# Mutating a minibinder against a bacterial acetyltransferase

The target is bacterial [ribosomal protein bS18]-alanine N-acetyltransferase.

Target sequence: MRRADVVRVAEIEQKTYPFPWSLDIFIDCLKTGYLCRILDSDDGLAAYAIISVGAGEAHILNLCVVPERRRQKTGRHFLRELIAELSSMAIQRVILEVRPSNEAAQALYAGEGFKAIGLRRNYYPADSGREDALVLARTLQAAR

Starting binder sequence: EEEQRRLREELFARLYRRYGEGSVEEALERLRSLSYEDFYRAFDEFMDELRRRGKLPPKEARI

The two are predicted to dock like this:
């Protein structure tokens, strides 16, 4: 993800979600040296991710598949590419938060070896109150 | 790694200046004094505190 990509990412984020990340936050992520990745195609941006890595751990801060691409296995493909990159960096564990109401994402993560390790109560805003966050983790192959 | 820590220190200083209490210079010195693992843990905790205060968006892996 380059600075030229961030405007497209921010526009999709704003259009897709009721509680979007701002353009300034995406710019800060690039400047901080987080892993900022896109899946780009001939038909446009398909997915994006922001990942914080350090101390042998990776934390997926944001992962999105654009609505038009969600039922084309795009999410699984992108997640597998991200995991492969993290594995090559000697990352031992990948952690993420997901809404319990997002059953498709939960099924995808479970199928890709993520397991529940915790819960953050009332973490997410929602239409009629707040929603908990499930904390999922996957251990990557033991690095030597 | 030195570059990665430096970049996080820059973000920390900017956010602490805006949302923190007290001297950003003193907070930055405390952060810089930490070991490799303690540095990233402290940085992540600072970011999580800002999320709890509504100053940053929550972390969310969507599909």

Every structure and binding outcome described here is computed rather than measured.

## 1. What happens when binder Leu7 becomes Arg and Arg8 becomes Phe?

In the first helix, Leu7 rests on target Thr32, while Arg8 touches target Tyr34 and hydrogen-bonds to the target backbone at Thr32 and Val53. Predicted affinity is lower than for the starting design, which remains the reference, the best design so far and the basis for each trial. Both new residues touch Thr32 and Phe8 retains Tyr34, but its ring cannot make arginine's hydrogen bonds, a plausible cost.

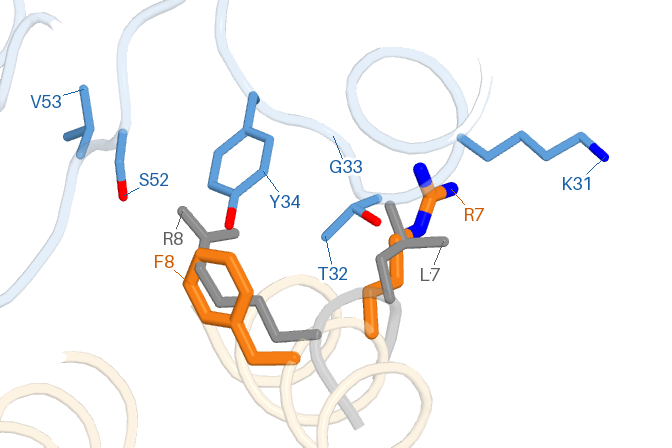
Leu7 to Arg and Arg8 to Phe, with old side chains gray, new ones orange, and target residues including Thr32, Tyr34 and Val53 blue. These views use one predicted model apiece and draw its polar contacts as dashes; the description keeps to bonds found in a majority of the models.

## 2. How do Glu60 to Asp and Arg62 to Tyr fare?

Both positions lie in the binder's strand, which pairs with the target backbone. Glu60 forms a salt bridge with target Arg99, and Arg62 with target Glu13. Predicted affinity is far lower than the reference's. The binder cannot be placed reliably, so contacts offer no explanation.

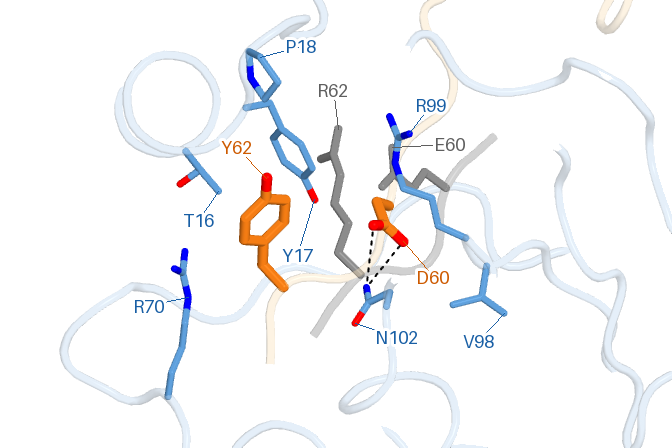
Glu60 to Asp and Arg62 to Tyr, with target Tyr17, Arg99 and Asn102.

## 3. What about Leu7 to Met, Glu60 to Phe and Arg62 to Lys?

The original residues meet target Thr32, Arg99 and Glu13, respectively. This trial gives much lower predicted affinity. Met7 touches target Lys31 and Thr32, and the strand stays paired, but both salt bridges disappear. Backbone pairing alone seems unable to compensate.

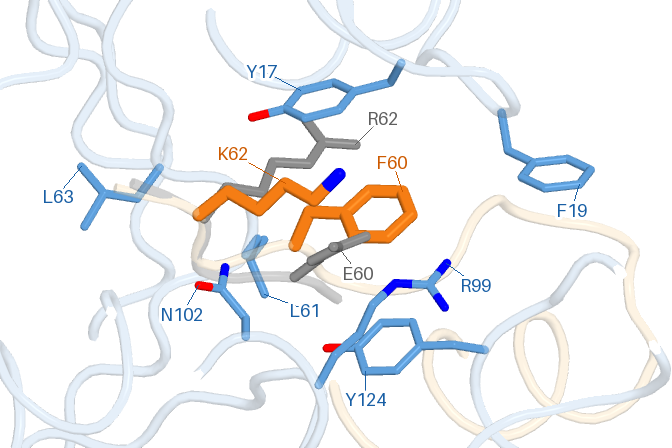
Glu60 to Phe and Arg62 to Lys, with target Tyr17, Arg99 and Tyr124.

## 4. What follows from Arg8 to Leu and Arg51 to Tyr?

Arg8 bonds to the target backbone, while Arg51, in the third helix, grazes target Leu61 and Tyr123. Predicted affinity comes out far lower. Leu8 lies against target Thr32 and Tyr34, and Tyr51 against Tyr123. Losing Arg8's hydrogen bonds may contribute, though neither mutation is tested alone.

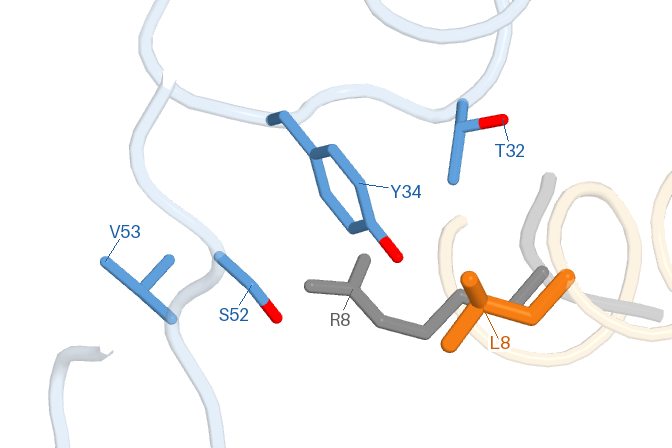
Arg8 to Leu, with target Thr32, Tyr34 and Val53.

## 5. What do Phe43 to Leu and Glu60 to Tyr do?

Phe43, in the third helix, brushes target Tyr34, and Glu60 pairs with target Arg99. The result is lower predicted affinity. Leu43 has no lasting contact, while Tyr60 settles among target Tyr17, Phe19 and Trp21 and bonds to Phe19's backbone. These aromatic contacts may not repay the lost salt bridge.

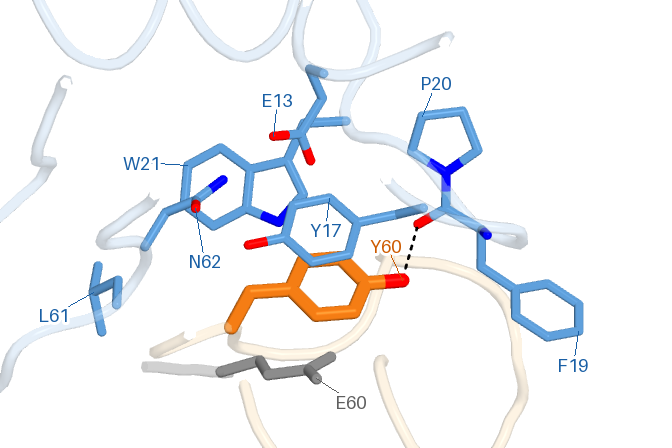
Glu60 to Tyr, with target Tyr17, Phe19 and Trp21.

## 6. How does the binder take Glu60 to Lys and Ala61 to Gly?

Next to Glu60 and its salt bridge, binder Ala61 nestles against target Leu96 and Tyr109 and pairs with the backbone of target Glu97. Predicted affinity is much lower. Lys60 turns from target Arg99 toward Glu13, Tyr17 and Trp21, as its reversed charge would suggest. Gly61 loses alanine's packing and pairing, and may also loosen the strand.

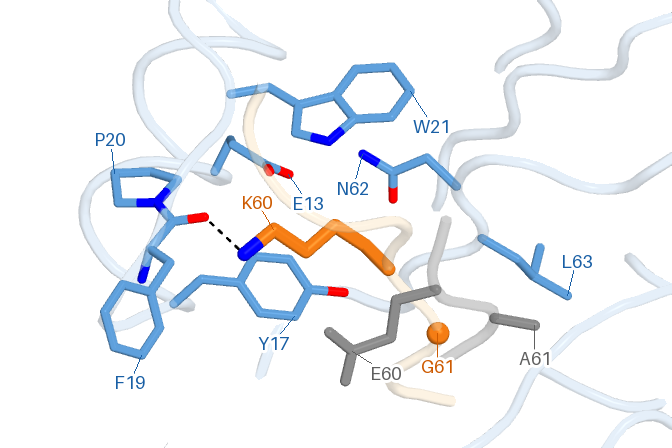
Glu60 to Lys and Ala61 to Gly, with target Glu13, Tyr17 and Trp21.

## 7. What comes of Glu60 to Trp and Ala61 to Met?

Glu60 contacts target Arg99 and Tyr124, and Ala61 contacts target Leu96, Glu97 and Tyr109. The pair lowers predicted affinity. Trp60 touches Arg99 without a salt bridge, and Met61 reaches target Ile60 and Leu61 but loses the Glu97 backbone bond. The added bulk probably shifts the strand.

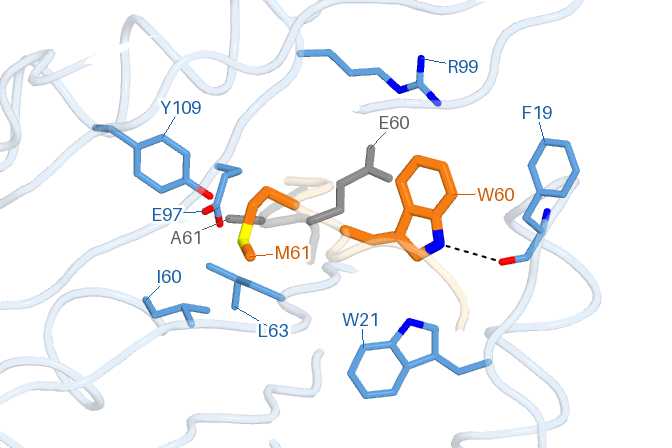
Glu60 to Trp and Ala61 to Met, with target Ile60, Glu97 and Arg99.

## 8. What is the effect of Tyr36 to Phe and Pro57 to Asn?

Tyr36, in the third helix, hydrogen-bonds to the backbone of target Ala55. Binder loop residue Pro57 sits on target Trp21 and Ile25. Here predicted affinity is lower. Lacking the hydroxyl, Phe36 loses that bond, while Asn57 bonds to the target backbone at Phe19 and Pro20 but leaves Ile25. Proline's rigid, nonpolar ring may suit this patch better.

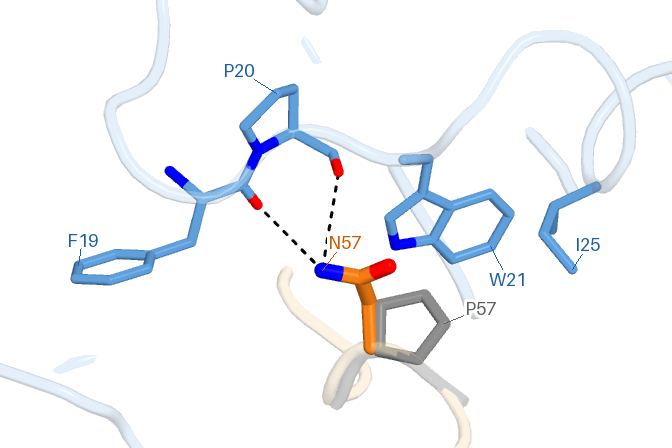
Pro57 to Asn, with target Phe19, Pro20, Trp21 and Ile25.

## 9. Where do Arg8 to Ser and Lys59 to Ala lead?

Arg8 bonds to target Thr32 and Val53. Lys59, just before the binder's strand, forms a salt bridge with target Glu97. Affinity is predicted to be lower. Ser8 keeps only the Thr32 bond, and Ala59 keeps its backbone bonds to target Tyr123 and Tyr124 but loses Glu97. Either shortening could be responsible.

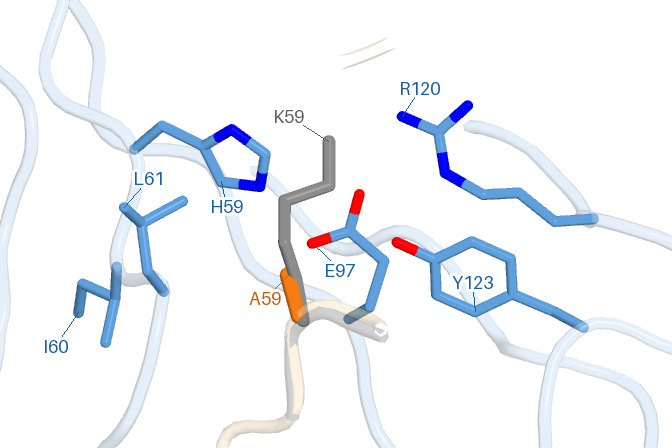
Lys59 to Ala, with target His59, Leu61 and Glu97.

## 10. How do Leu7 to Arg and Leu11 to Phe compare with the reference?

Both first-helix leucines touch target Thr32, and Leu11 also meets target Asp28. Predicted affinity is higher, and both mutations enter the reference. The new residues keep the same partners, while binder Lys59 gains a hydrogen bond to target His59 and binder Arg8 loses its bond to Thr32. The ring may cover this surface more fully, but its contribution is not isolated.

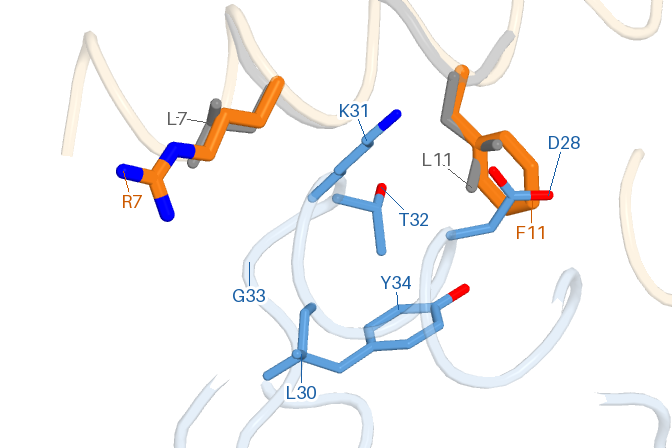
Leu7 to Arg and Leu11 to Phe, with target Asp28 and Thr32.

## 11. What happens with Ala61 to Pro and Arg62 to Lys?

Ala61 pairs with the backbone of target Glu97, and Arg62 bridges to target Glu13. Against the new reference, predicted affinity is far lower. Lys62 preserves the salt bridge, but Pro61 has no amide hydrogen to donate, and binder Glu60 loses its backbone bond to target Leu63. Disrupted strand pairing is the likely cause.

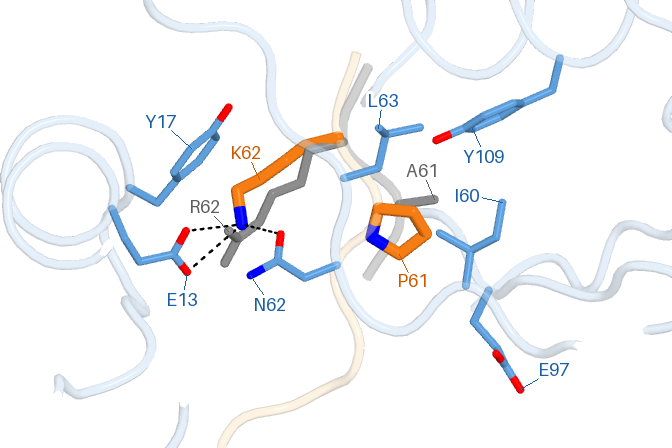
Ala61 to Pro and Arg62 to Lys, with target Glu13, Leu63 and Glu97.

## 12. What about Tyr36 to Asp, Tyr40 to Phe and Asp44 to Asn?

Along the third helix, Tyr36 bonds to target Ala55, Tyr40 rests on target Gly54, and Asp44 skims target Ser52. Together the mutations give higher predicted affinity, and all three are carried forward. Asp36 has no stable contact and Asn44 remains peripheral, while Phe40 spreads across target Val53, Gly54, Ala55 and His59. Binder Arg8 gains a bond to Ser52. The ring may seat better without its hydroxyl, though credit belongs to the set.

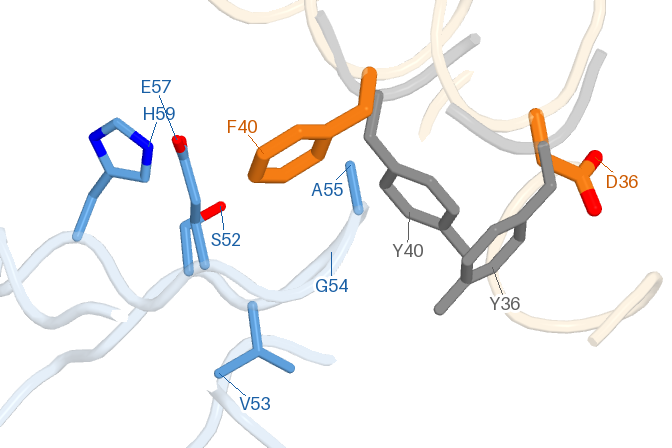
Tyr36 to Asp and Tyr40 to Phe, with target Val53, Gly54, Ala55 and His59.

## 13. What do Arg8 to Phe and Arg62 to Ala do?

Arg8 now hydrogen-bonds to target Ser52 and Val53, while Arg62 engages target Glu13, Tyr17 and Asn62. Predicted affinity ends up much lower. Phe8 lies on target Thr32 and Tyr34, and Ala62 retains Tyr17 and backbone pairing. Both arginines' polar side-chain contacts vanish, which probably explains the drop.

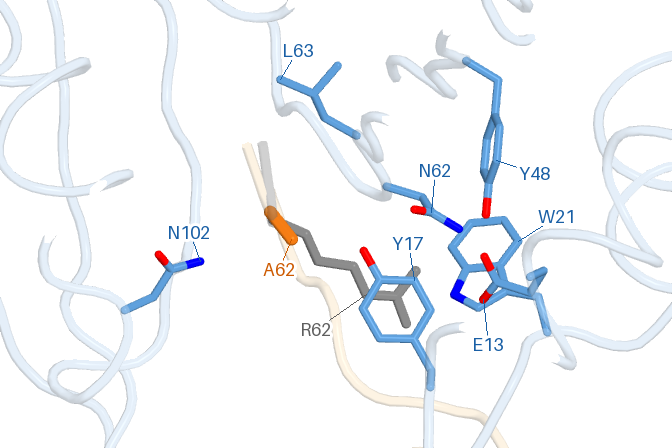
Arg62 to Ala, with target Glu13, Tyr17 and Asn62.

## 14. How do Arg8 to Tyr, Pro57 to Gly and Pro58 to Met fare?

Arg8 bonds to target Ser52 and Val53, Pro57 covers target Trp21 and Ile25, and Pro58 meets target Tyr123 and Tyr124. This combination has lower predicted affinity. Tyr8 keeps the bond to Val53 but not Ser52, Gly57 scarcely reaches Trp21, and Met58 loses Tyr124. Removing both prolines may cost rigidity as well as packing.

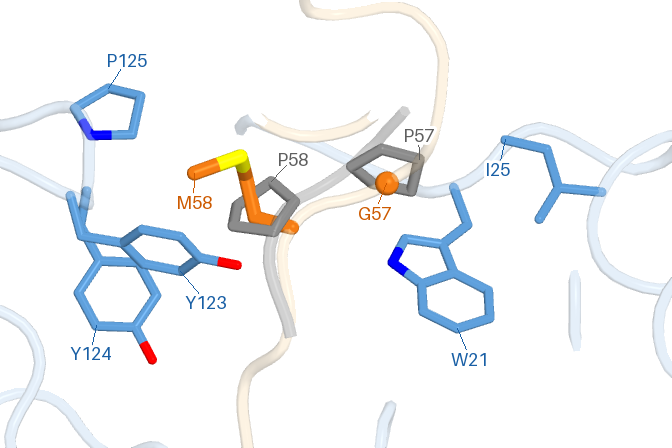
Pro57 to Gly and Pro58 to Met, with target Trp21, Ile25, Tyr123 and Tyr124.

## 15. What follows from Gln4 to His and Lys59 to Leu?

Gln4, in the first helix, grazes target Thr32 and Gly33, and Lys59 bridges to target Glu97. Predicted affinity is far lower. His4 stays marginal, and Leu59 touches Glu97 without complementing its charge. That loss may matter, along with reduced packing by binder Phe40.

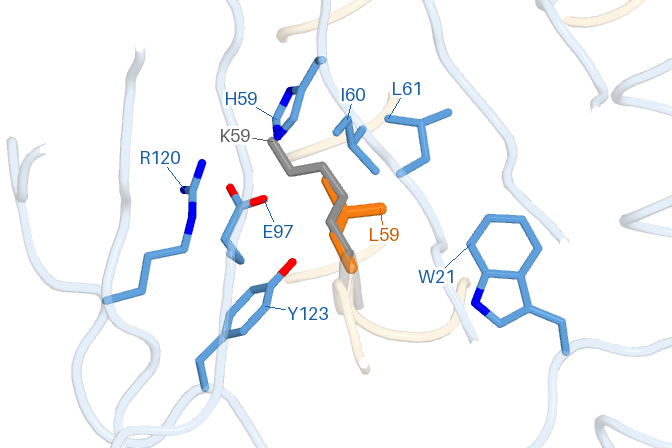
Lys59 to Leu, with target His59, Leu61 and Glu97.

## 16. What comes of Arg8 to Phe and Phe40 to Asn?

Between them, Arg8 and Phe40 hold the target stretch from Ser52 to Ala55. Much lower predicted affinity results. Phe8 moves onto target Thr32 and Tyr34, and Asn40 finds no steady partner. The binder appears to lose both its polar and its nonpolar grip on that stretch.

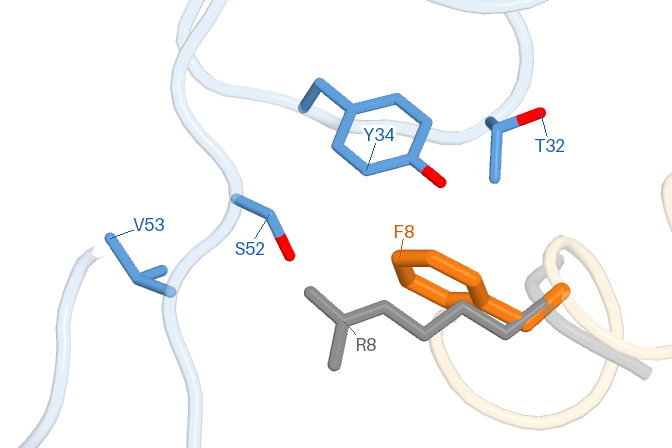
Arg8 to Phe, with target Thr32, Tyr34, Ser52 and Val53.

## 17. Where do Arg17 to Glu and Glu60 to Gln lead?

Arg17, in the first helix, has no regular target contact, whereas Glu60 pairs with target Arg99. Predicted affinity is lower. Neutral Gln60 leaves Arg99 and bonds to target Glu13, while binder Arg62 loses its links to target Glu13 and Asn62. Removing one charge may thus disturb its neighbour's salt bridge too.

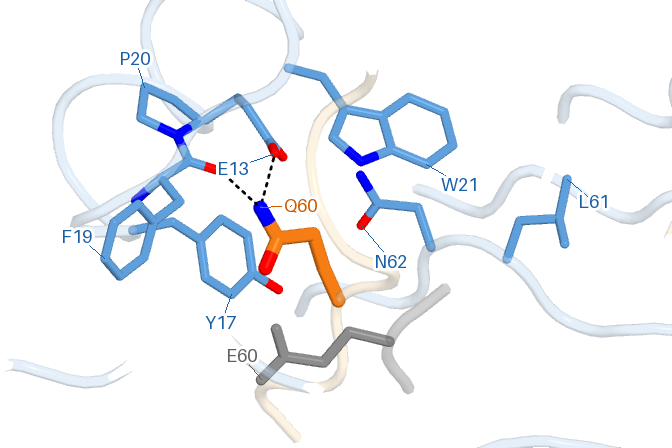
Glu60 to Gln, with target Glu13, Tyr17 and Asn62.

## 18. What is the effect of Glu1 to Asp and Phe11 to Tyr?

Glu1, at the binder's tip, has no steady target partner, and Phe11 lies against target Asp28 and Thr32. Predicted affinity is higher, making this design the reference. Asp1 remains free and Tyr11 keeps the same partners, so the contacts do not explain the gain.

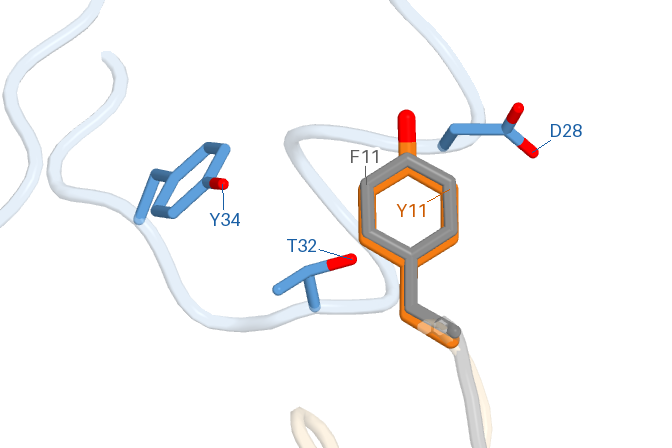
Phe11 to Tyr, with target Asp28, Thr32 and Tyr34.

## 19. How does the binder take Arg51 to Asp and Ala61 to Lys?

Arg51 lightly touches target Leu61 and Tyr123, and Ala61 fits against target Leu96 and Tyr109. The mutations leave predicted affinity far lower. Asp51 gains a salt bridge with target Arg120, but Lys61 abandons alanine's packing and bonds to the target backbone at Ile60 and Glu97. A long, charged side chain probably fits this nonpolar site poorly.

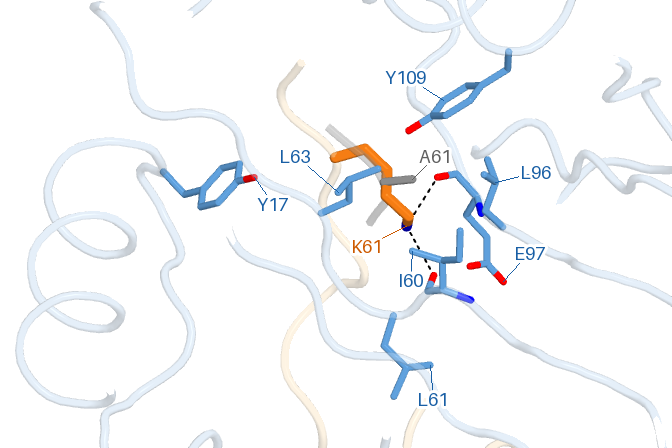
Ala61 to Lys, with target Ile60, Leu96, Glu97 and Tyr109.

## Which design is best overall?

The design from trial 18 has far higher predicted affinity than the start, and its interface is modelled with confidence. It carries Glu1 to Asp, Leu7 to Arg, Leu11 to Tyr, Tyr36 to Asp, Tyr40 to Phe and Asp44 to Asn.

Final binder sequence: DEEQRRRREEYFARLYRRYGEGSVEEALERLRSLSDEDFFRAFNEFMDELRRRGKLPPKEARI

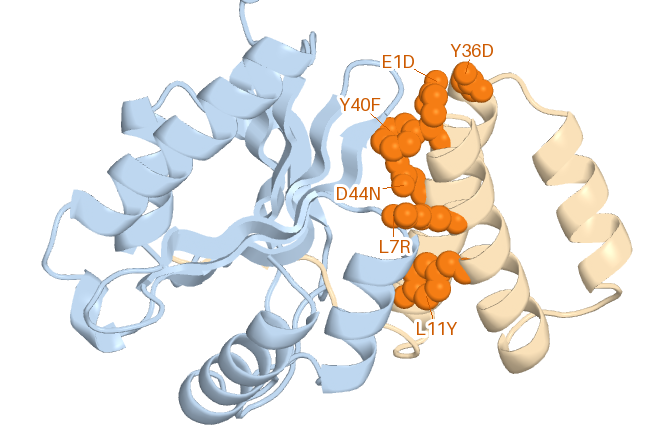
The final complex, with the target pale blue, the binder pale orange, and side chains that differ from the start as orange spheres.

## What does this target want from a binder?

Because mutations always come in groups here, single-position preferences are inferences. The predictions favor a binder strand paired with the target backbone at Leu61, Leu63 and Glu97, supported by complementary charges: Lys59 for target Glu97, Glu60 for target Arg99, and Arg62 for target Glu13. They also favor a small alanine at binder position 61 and prolines at 57 and 58 against the target's aromatic residues.

On the binder's helices, they favor Arg8 donating hydrogen bonds to target Ser52 and Val53, an aromatic residue at 11 over target Asp28 and Thr32, and Phe40 on the surface around target Gly54.

They disfavor trading salt bridges or Arg8's hydrogen bonds for nonpolar contact, placing glycine, proline or a long side chain at binder position 61, and replacing the ring at 40 with a small polar group.